Engineer: The target is the ATP-dependent Clp protease adapter protein ClpS from Chloroflexota: MPLLKCYRERSLAQARELNPLVEGQSQETEQELRVLVTETPDRLRVLVHNDNVTPYDFVVMVLQSIFMLAAGEAQRVTLEAHTGGVALVAVLPEQEAKYRVGKAHALARDAGVPLTFSLESE

The starting minibinder is: RFFPNLFGSRKFFRFFARFFLFFFSADGAEADRARRIFLRYFSELSGDQQREFLRALRRILSDQ

Predicted complex (target, then binder):
């Protein structure tokens, strides 16, 4: 769980920066908060798309390993994409979503499967 | 529709061998998680399927 712990600690730091301090904050701190509010990236919906080459269990394993879904969640998402053509994998901050989708596509390309994820606005 | 699990396709086990190798040399908790996920999958294969996986893996390593 070290990655999840690091992620939560970083998120707490960002939350503290969005809370305007009432005790003698400097002009630089106020400017940082304004920048964070105006430039904080929105979250993106990560979608997985069906295809007729990628093995079912390969998808389940990618969802567990790269997107950190629990086994039951990965099975449910894979089944939804399998039967309905597309499924929501997760809603993630923009940088994390792009990182994980890029990693999943690198794995898929290396393995020779056309497994595809897409991103859309929340 | 995703390709059904299993059957004796050589291409099928090559996909999973590539999954394994993708994480084989990586460090960190994400790589450790991926390897544990793969090992559980491998342990649930039949003996014949395990041999086909190992054959696919050896073929990949020989080509490098």
């Amino acid at each position: 769980m070290p990655l999840l712990k690091c992620y939560r600690e970083r998120s707490l730091a960002q939350a503290r920066e969005l809370n305007p301090l009432v005790e003698g904050q400097s002009q630089e701190t106020e400017q940082e908060l304004r920048v964070l509010v105006t430039e904080t990236p929105d979250r993106l919906r990560v979608l997985v798309h069906n295809d007729n080459v990628t093995p079912y269990d390969f998808v389940v394993m990618v969802l567990q390993s790269i997107f950190m879904l629990a086994a039951g969640e990965a099975q449910r998402v894979t089944l939804e994409a399998h039967t309905g053509g597309v499924a929501l994998v997760a809603v993630l901050p923009e940088q994390e979503a792009k990182y994980r989708v890029g990693k999943a596509h690198a794995l898929a390309r290396d393995a020779g499967v056309p497994l595809t994820f897409s991103l859309e606005s929340e | 529709r995703f390709f059904p699990n299993l059957f004796g396709s050589r291409k099928f086990f090559r996909f999973f061998a590539r999954f394994f190798l993708f994480f084989f040399s990586a460090d960190g908790a994400e790589a450790d998680r991926a390897r544990r996920i793969f090992l559980r999958y491998f342990s649930e294969l039949s003996g014949d399927q395990q041999r086909e996986f190992l054959r696919a893996l050896r073929r990949i390593l020989s080509d490098q």

Analyst: Every structure and binding outcome here is computed rather than measured.

Engineer: The first variant changes the binder's F to E at position 15, F to I at 19, E to Q at 30 and A to I at 34. In helix 1, F15 touches target P55, F58 and V113, and F19 touches target F58, M61, V62 and L107. In helix 2, E30 forms salt bridges with target R100 and K103, while A34 grazes target S65.

Analyst: The result is a large predicted loss, with no reliable pose. Putting a charge on a hydrophobic patch while removing salt bridges could be costly, but no substitution is isolated.

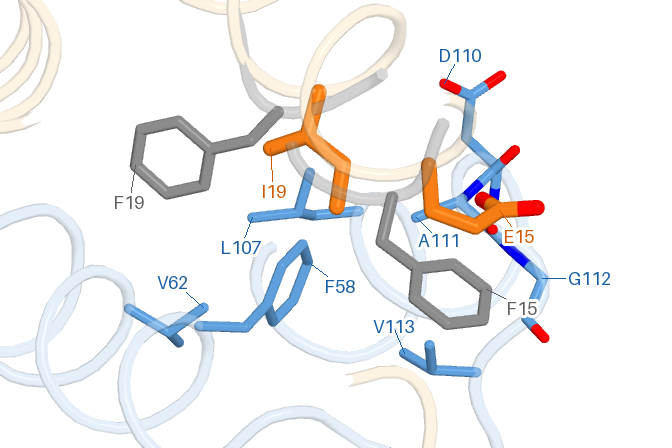
F to I at 19 and F to E at 15, overlaid on the parent's pose near target F58, L107 and V113, with old side chains gray, new ones orange and target residues blue. These views use one predicted model apiece and draw its polar contacts as dashes; the discussion ignores those that don't recur across predictions.

Engineer: From the same parent, what about F to G at position 3, F to M at 19, E to M at 30 and Y to S at 41? Loop residue F3 makes backbone hydrogen bonds with target T54 and Y56, and Y41 rests on target D57 and M61.

Analyst: These are predicted to diminish binding sharply, and placement is uncertain. Glycine may loosen the loop, and methionine cannot pair with the target's positive charges.

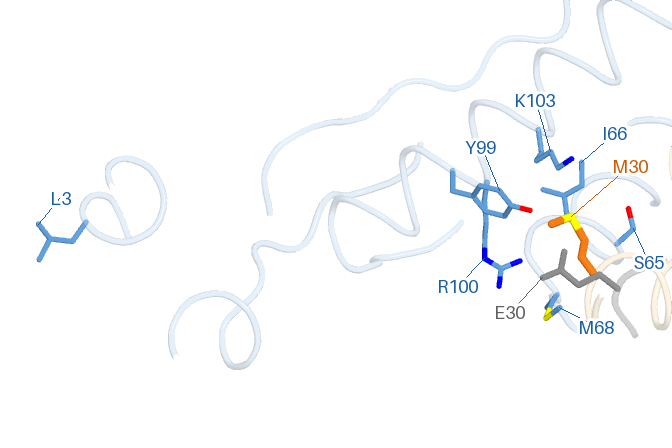
E to M at 30, near target M68, R100 and K103.

Engineer: Next come R to Y at position 1, F to W at 12, A to G at 29 and R to E at 33. R1 touches target H82, F12 touches target P55, and A29 has no steady partner. R33 hydrogen-bonds to the backbone of target Q64 and L69 and lies against M68.

Analyst: Affinity is expected to fall greatly, with no dependable pose. One possible cause is that glutamate cannot donate hydrogen bonds to backbone carbonyls as arginine can.

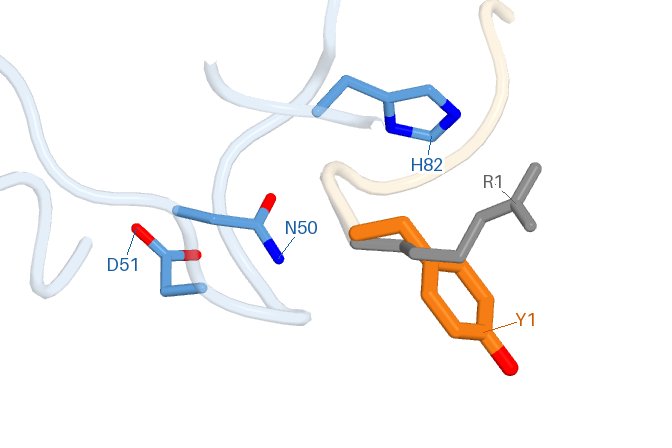
R to Y at 1, beside target N50, D51 and H82.

Engineer: Consider F to V at position 2, F to Y at 16, F to M at 19 and A to Q at 34. F2 fills a target pocket lined by residues including Y56, V59, T78, H82 and L115. F16 covers target P55, D57, F58 and M61.

Analyst: That is another large predicted loss, without a settled pose. Valine probably underfills the pocket, though the other substitutions may contribute.

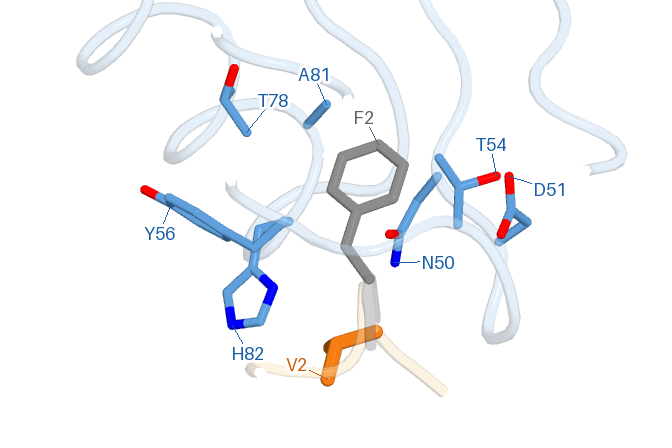
F to V at 2, among target N50, Y56, T78 and H82.

Engineer: What about R to G at position 33 alone, where the arginine reaches target Q64, M68 and L69?

Analyst: It is expected to reduce affinity markedly. G33 makes no lasting contact, although binder F38 now meets target M61. The lost hydrogen bonds and glycine's tendency to destabilize helices are both plausible causes.

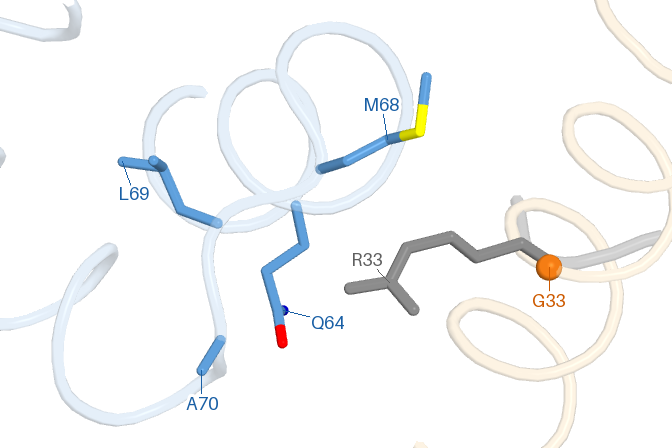
R to G at 33, near target Q64, M68 and L69.

Engineer: And F to M at position 22? That ring in helix 1 sits against target K103, A106 and L107.

Analyst: The predicted loss is large, and the binder has no trustworthy placement. Methionine is hydrophobic too, so this surface may need the ring's breadth and rigidity.

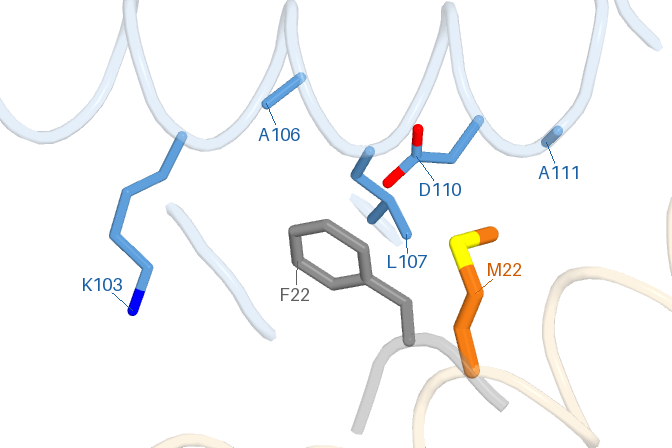
F to M at 22, beside target K103, A106 and L107.

Engineer: Now take F to A at position 15, where the ring touches target P55, F58 and V113.

Analyst: This is predicted to boost binding, and the variant becomes the parent. A15 retains only target F58, so added contact there cannot explain the gain. A small, helix-friendly residue may let helix 1 settle more comfortably.

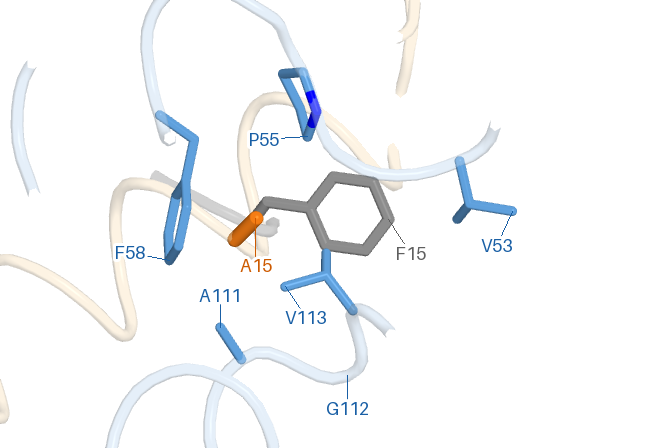
F to A at 15, near target P55, F58 and V113.

Engineer: On that parent, we have R to A at position 1, F to W at 2, R to N at 18 and R to Q at 33. R1 hydrogen-bonds to target N50 and H82, F2 occupies the pocket, R18 forms a salt bridge with target D110, and R33 holds the target backbone.

Analyst: They are predicted to diminish binding severely, leaving the pose unresolved. Several polar interactions are disturbed together, so this doesn't show whether the pocket accepts tryptophan.

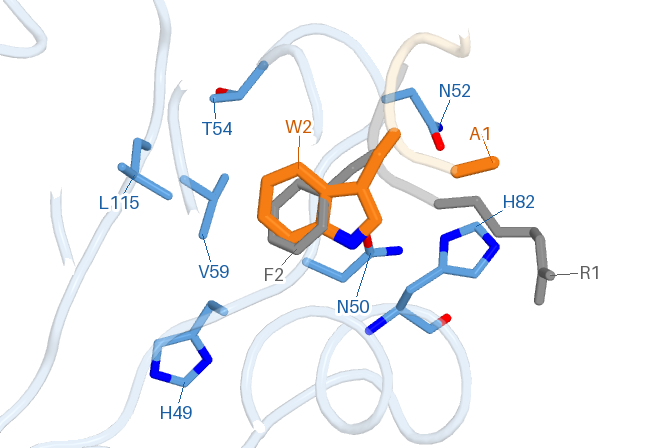
F to W at 2 and R to A at 1, near target N50, V59, H82 and L115.

Engineer: How about I to H at position 37? This helix 2 residue lies against target Q64 and S65.

Analyst: A large predicted loss follows, with no convincing pose. The rigid imidazole ring may fit poorly between the helices.

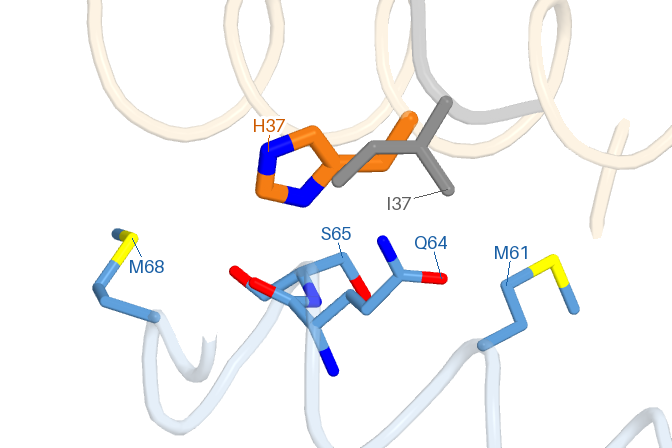
I to H at 37, near target M61, Q64 and S65.

Engineer: Helix 1 next gets F to Y at position 12, A to P at 15, F to L at 16 and R to E at 18. The old residues touch the target at P55, at F58, around M61 and at D110, respectively.

Analyst: These are expected to reduce affinity greatly, and no clear pose emerges. Proline could break the helix, and E18 could repel target D110.

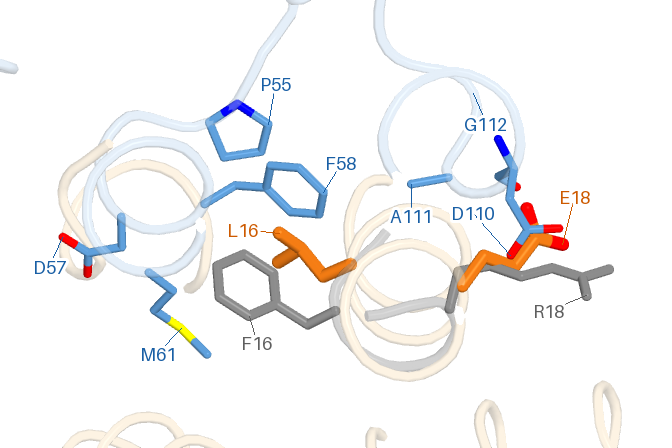
F to L at 16 and R to E at 18, overlaid on the parent's pose near target F58, M61 and D110.

Engineer: What about F to V at position 12, R to L at 18, F to L at 23 and R to G at 33? F23 covers target S65, I66 and L107, while the others touch target P55, D110 and Q64, respectively.

Analyst: The predicted loss is large, and placement is again uncertain. G33 alone is unfavorable in the starting design and could account for this, so we learn little about the rest.

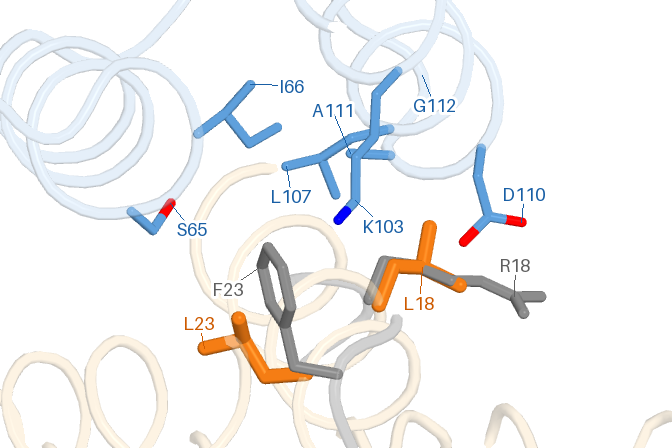
R to L at 18 and F to L at 23, overlaid on the parent's pose near target I66, L107 and D110.

Engineer: Then come R to P at position 1, F to W at 3, F to M at 16 and R to H at 33. R1 contacts target N50 and H82, F3 pairs with the backbone of target T54 and Y56, F16 covers the patch around target F58, and R33 bonds to target Q64 and L69.

Analyst: Together they give a predicted gain, and all carry forward. The loop shifts register: W3 takes the pocket that F2 held, adding contact with target V48 and hydrogen bonds to N50 and D51. P1 bonds to target N50 through its backbone, M16 keeps target F58 and M61, and H33 keeps the bond to target Q64. An indole may suit this pocket by combining bulk with a hydrogen bond donor, but its contribution isn't isolated.

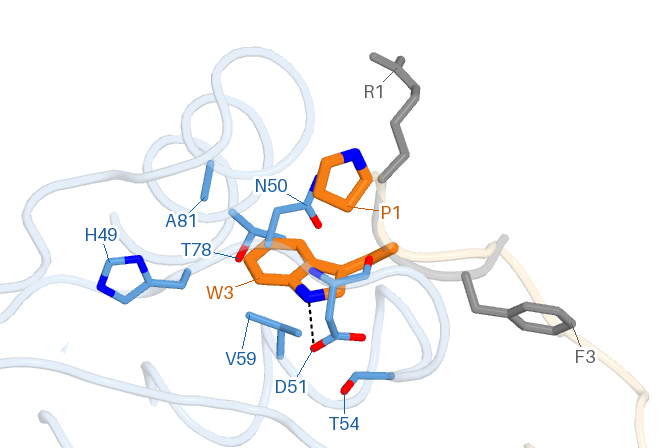
F to W at 3 and R to P at 1, near target N50, D51, V59 and T78.

Engineer: The following variant has F to S at position 7, F to T at 12, L to E at 54 and S to R at 62. Loop residue F7 only brushes target D57, and F12 touches target P55. L54 and S62, in helix 3, have no steady target partners.

Analyst: This set is expected to enhance affinity and becomes the parent. S7 hydrogen-bonds to target D57, T12 keeps P55, E54 meets target M1 and L4, and R62 has no stable contact. A hydroxyl plausibly suits the aspartate better than a phenyl ring, though the credit belongs to the set.

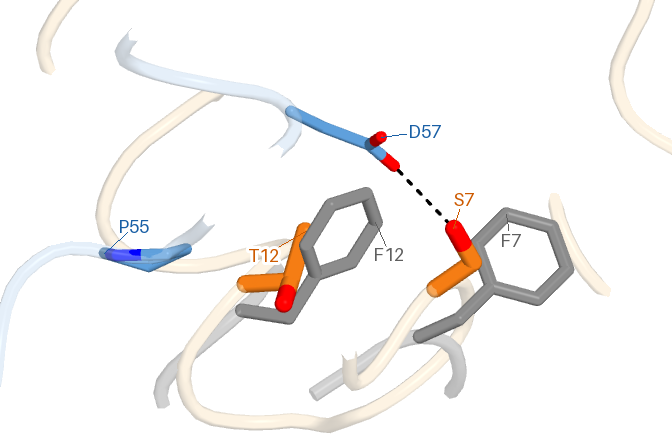
F to T at 12 and F to S at 7, near target P55 and D57, with the old binder overlaid on the new pose.

Engineer: What does S to R at position 25 do? This loop serine makes a backbone hydrogen bond to target R10.

Analyst: Predicted binding is essentially unchanged, so the parent stays. R25 has no lasting contact, which suggests that bond is dispensable.

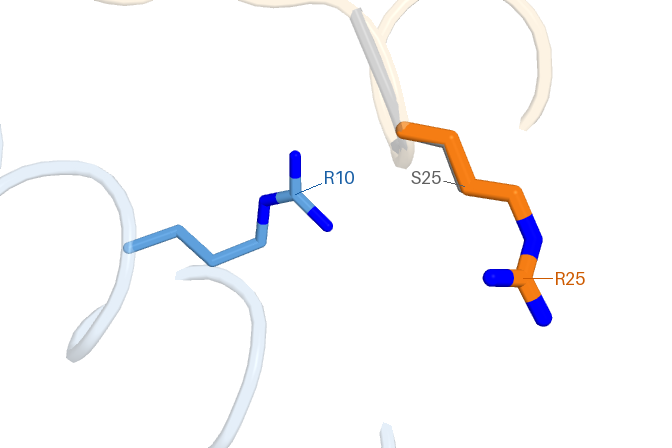
S to R at 25, near target R10.

Engineer: And I to Q at position 37, where isoleucine now touches target M61 and Q64?

Analyst: Expected affinity holds about level, and we keep isoleucine. Q37 hydrogen-bonds to target Q64, perhaps offsetting lost packing. A flexible polar chain may fit where histidine doesn't, although the parents differ.

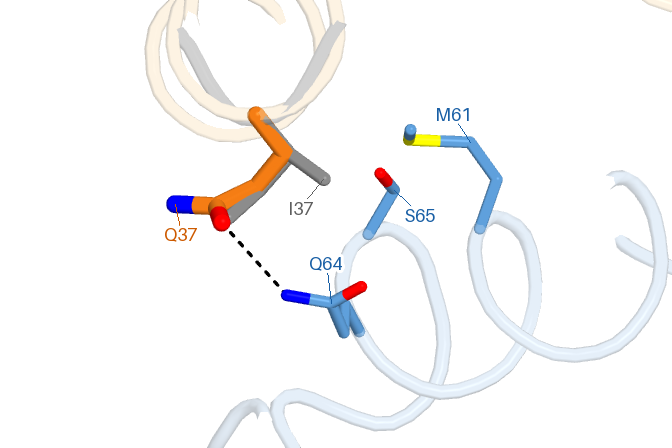
I to Q at 37, beside target M61, Q64 and S65.

Engineer: Consider F to P at position 2, W to F at 3, F to Y at 24 and D to G at 27. F2 touches target N52 and H82, W3 fills the pocket, F24 lies on target L3, C6 and Y7, and D27 forms a salt bridge with target R10.

Analyst: There is no clear predicted gain or loss, and the parent stands. F3 occupies the pocket without the indole's extra hydrogen bonds, P2 keeps target H82, Y24 keeps its neighbors, and G27 loses the salt bridge. Either aromatic residue seems workable at position 3.

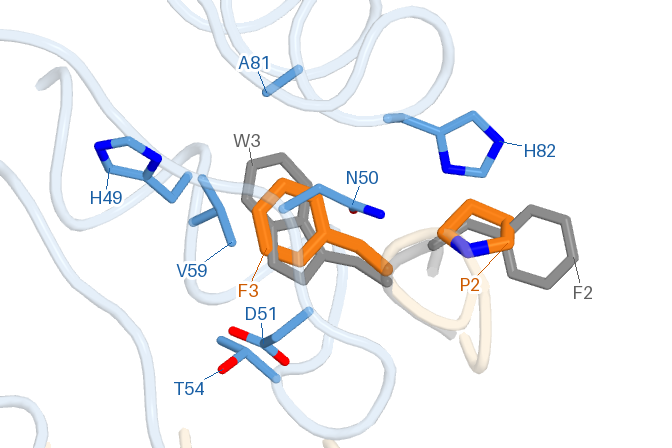
W to F at 3 and F to P at 2, near target N50, D51, V59 and H82.

Engineer: What about F to A at position 19, D to R at 32, F to I at 38 and R to E at 58? F19 touches target F58, M61, S65 and L107, and D32 skims target R10, S11 and Q14. F38 meets target Y7 and M61, and R58 meets target M1.

Analyst: Predicted binding stays about the same, so none is kept. A19 retains target M61 and L107, I38 retains M61, E58 touches target L3, and R32 has no steady partner. Binder F23 and A34 gain contact with target S65, which may compensate. The ring at 19 appears unnecessary in this setting.

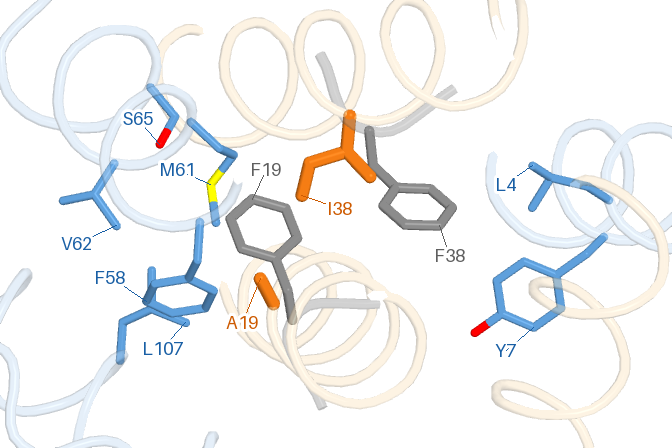
F to A at 19 and F to I at 38, near target Y7, F58, M61 and L107.

Engineer: And K to A at position 11, a helix 1 lysine that hardly reaches target P55?

Analyst: No real change in affinity is expected, and the parent stays. Alanine is equally peripheral, probably explaining the indifference.

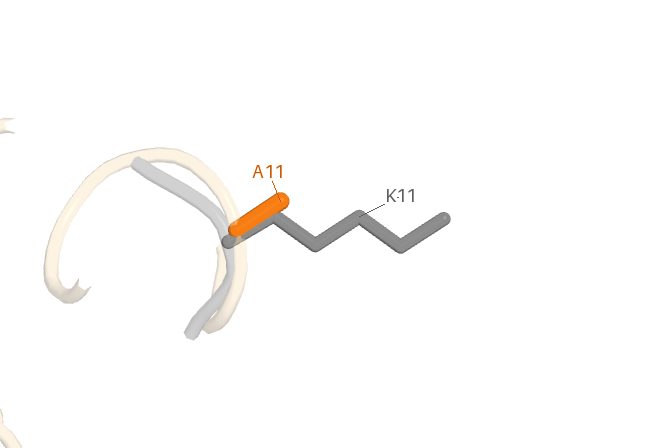
K to A at 11, with no target residue near enough to draw.

Engineer: Which design comes out best overall?

Analyst: The current parent, a large predicted gain over the start, with a confidently modelled interface: PFWPNLSGSRKTFRAMARFFLFFFSADGAEADHARRIFLRYFSELSGDQQREFERALRRILRDQ

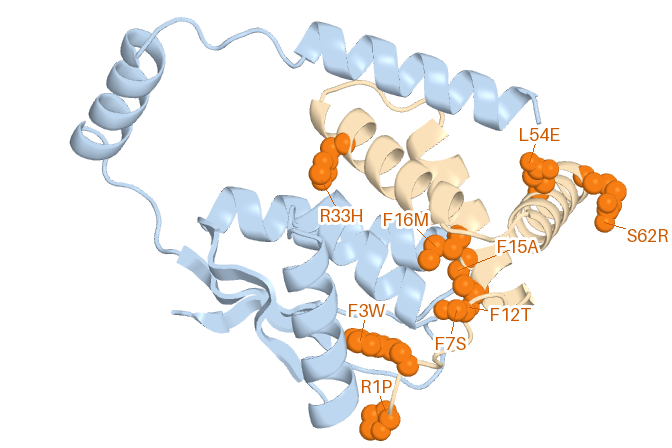
The final complex, with the target pale blue, the binder pale orange and side chains differing from the start as orange spheres.

Engineer: So what does this target want from a binder?

Analyst: The predictions favor an N-terminal aromatic residue, W or F at position 3, in the pocket around target V59, T78 and H82, with backbone hydrogen bonds holding the loop to target N50, D51 and Y56. Along helix 1, they favor small alanine at 15, hydrophobic M16 against target F58 and M61, and a ring at 22 against L107. Binder F20 and F24 cover the target's N-terminal helix around L3 and Y7.

Around these, the best model pairs binder S7 with target D57, R18 with D110, and E30 with R100 and K103, though none is tested alone. Position 33 appears to need a hydrogen bond donor for the backbone of target Q64, and 37 accepts isoleucine or glutamine.

The predictions argue against methionine at 22, glycine at 33 and histidine at 37. Less directly, they discourage a small pocket residue, proline within helix 1 and an acid facing target D110.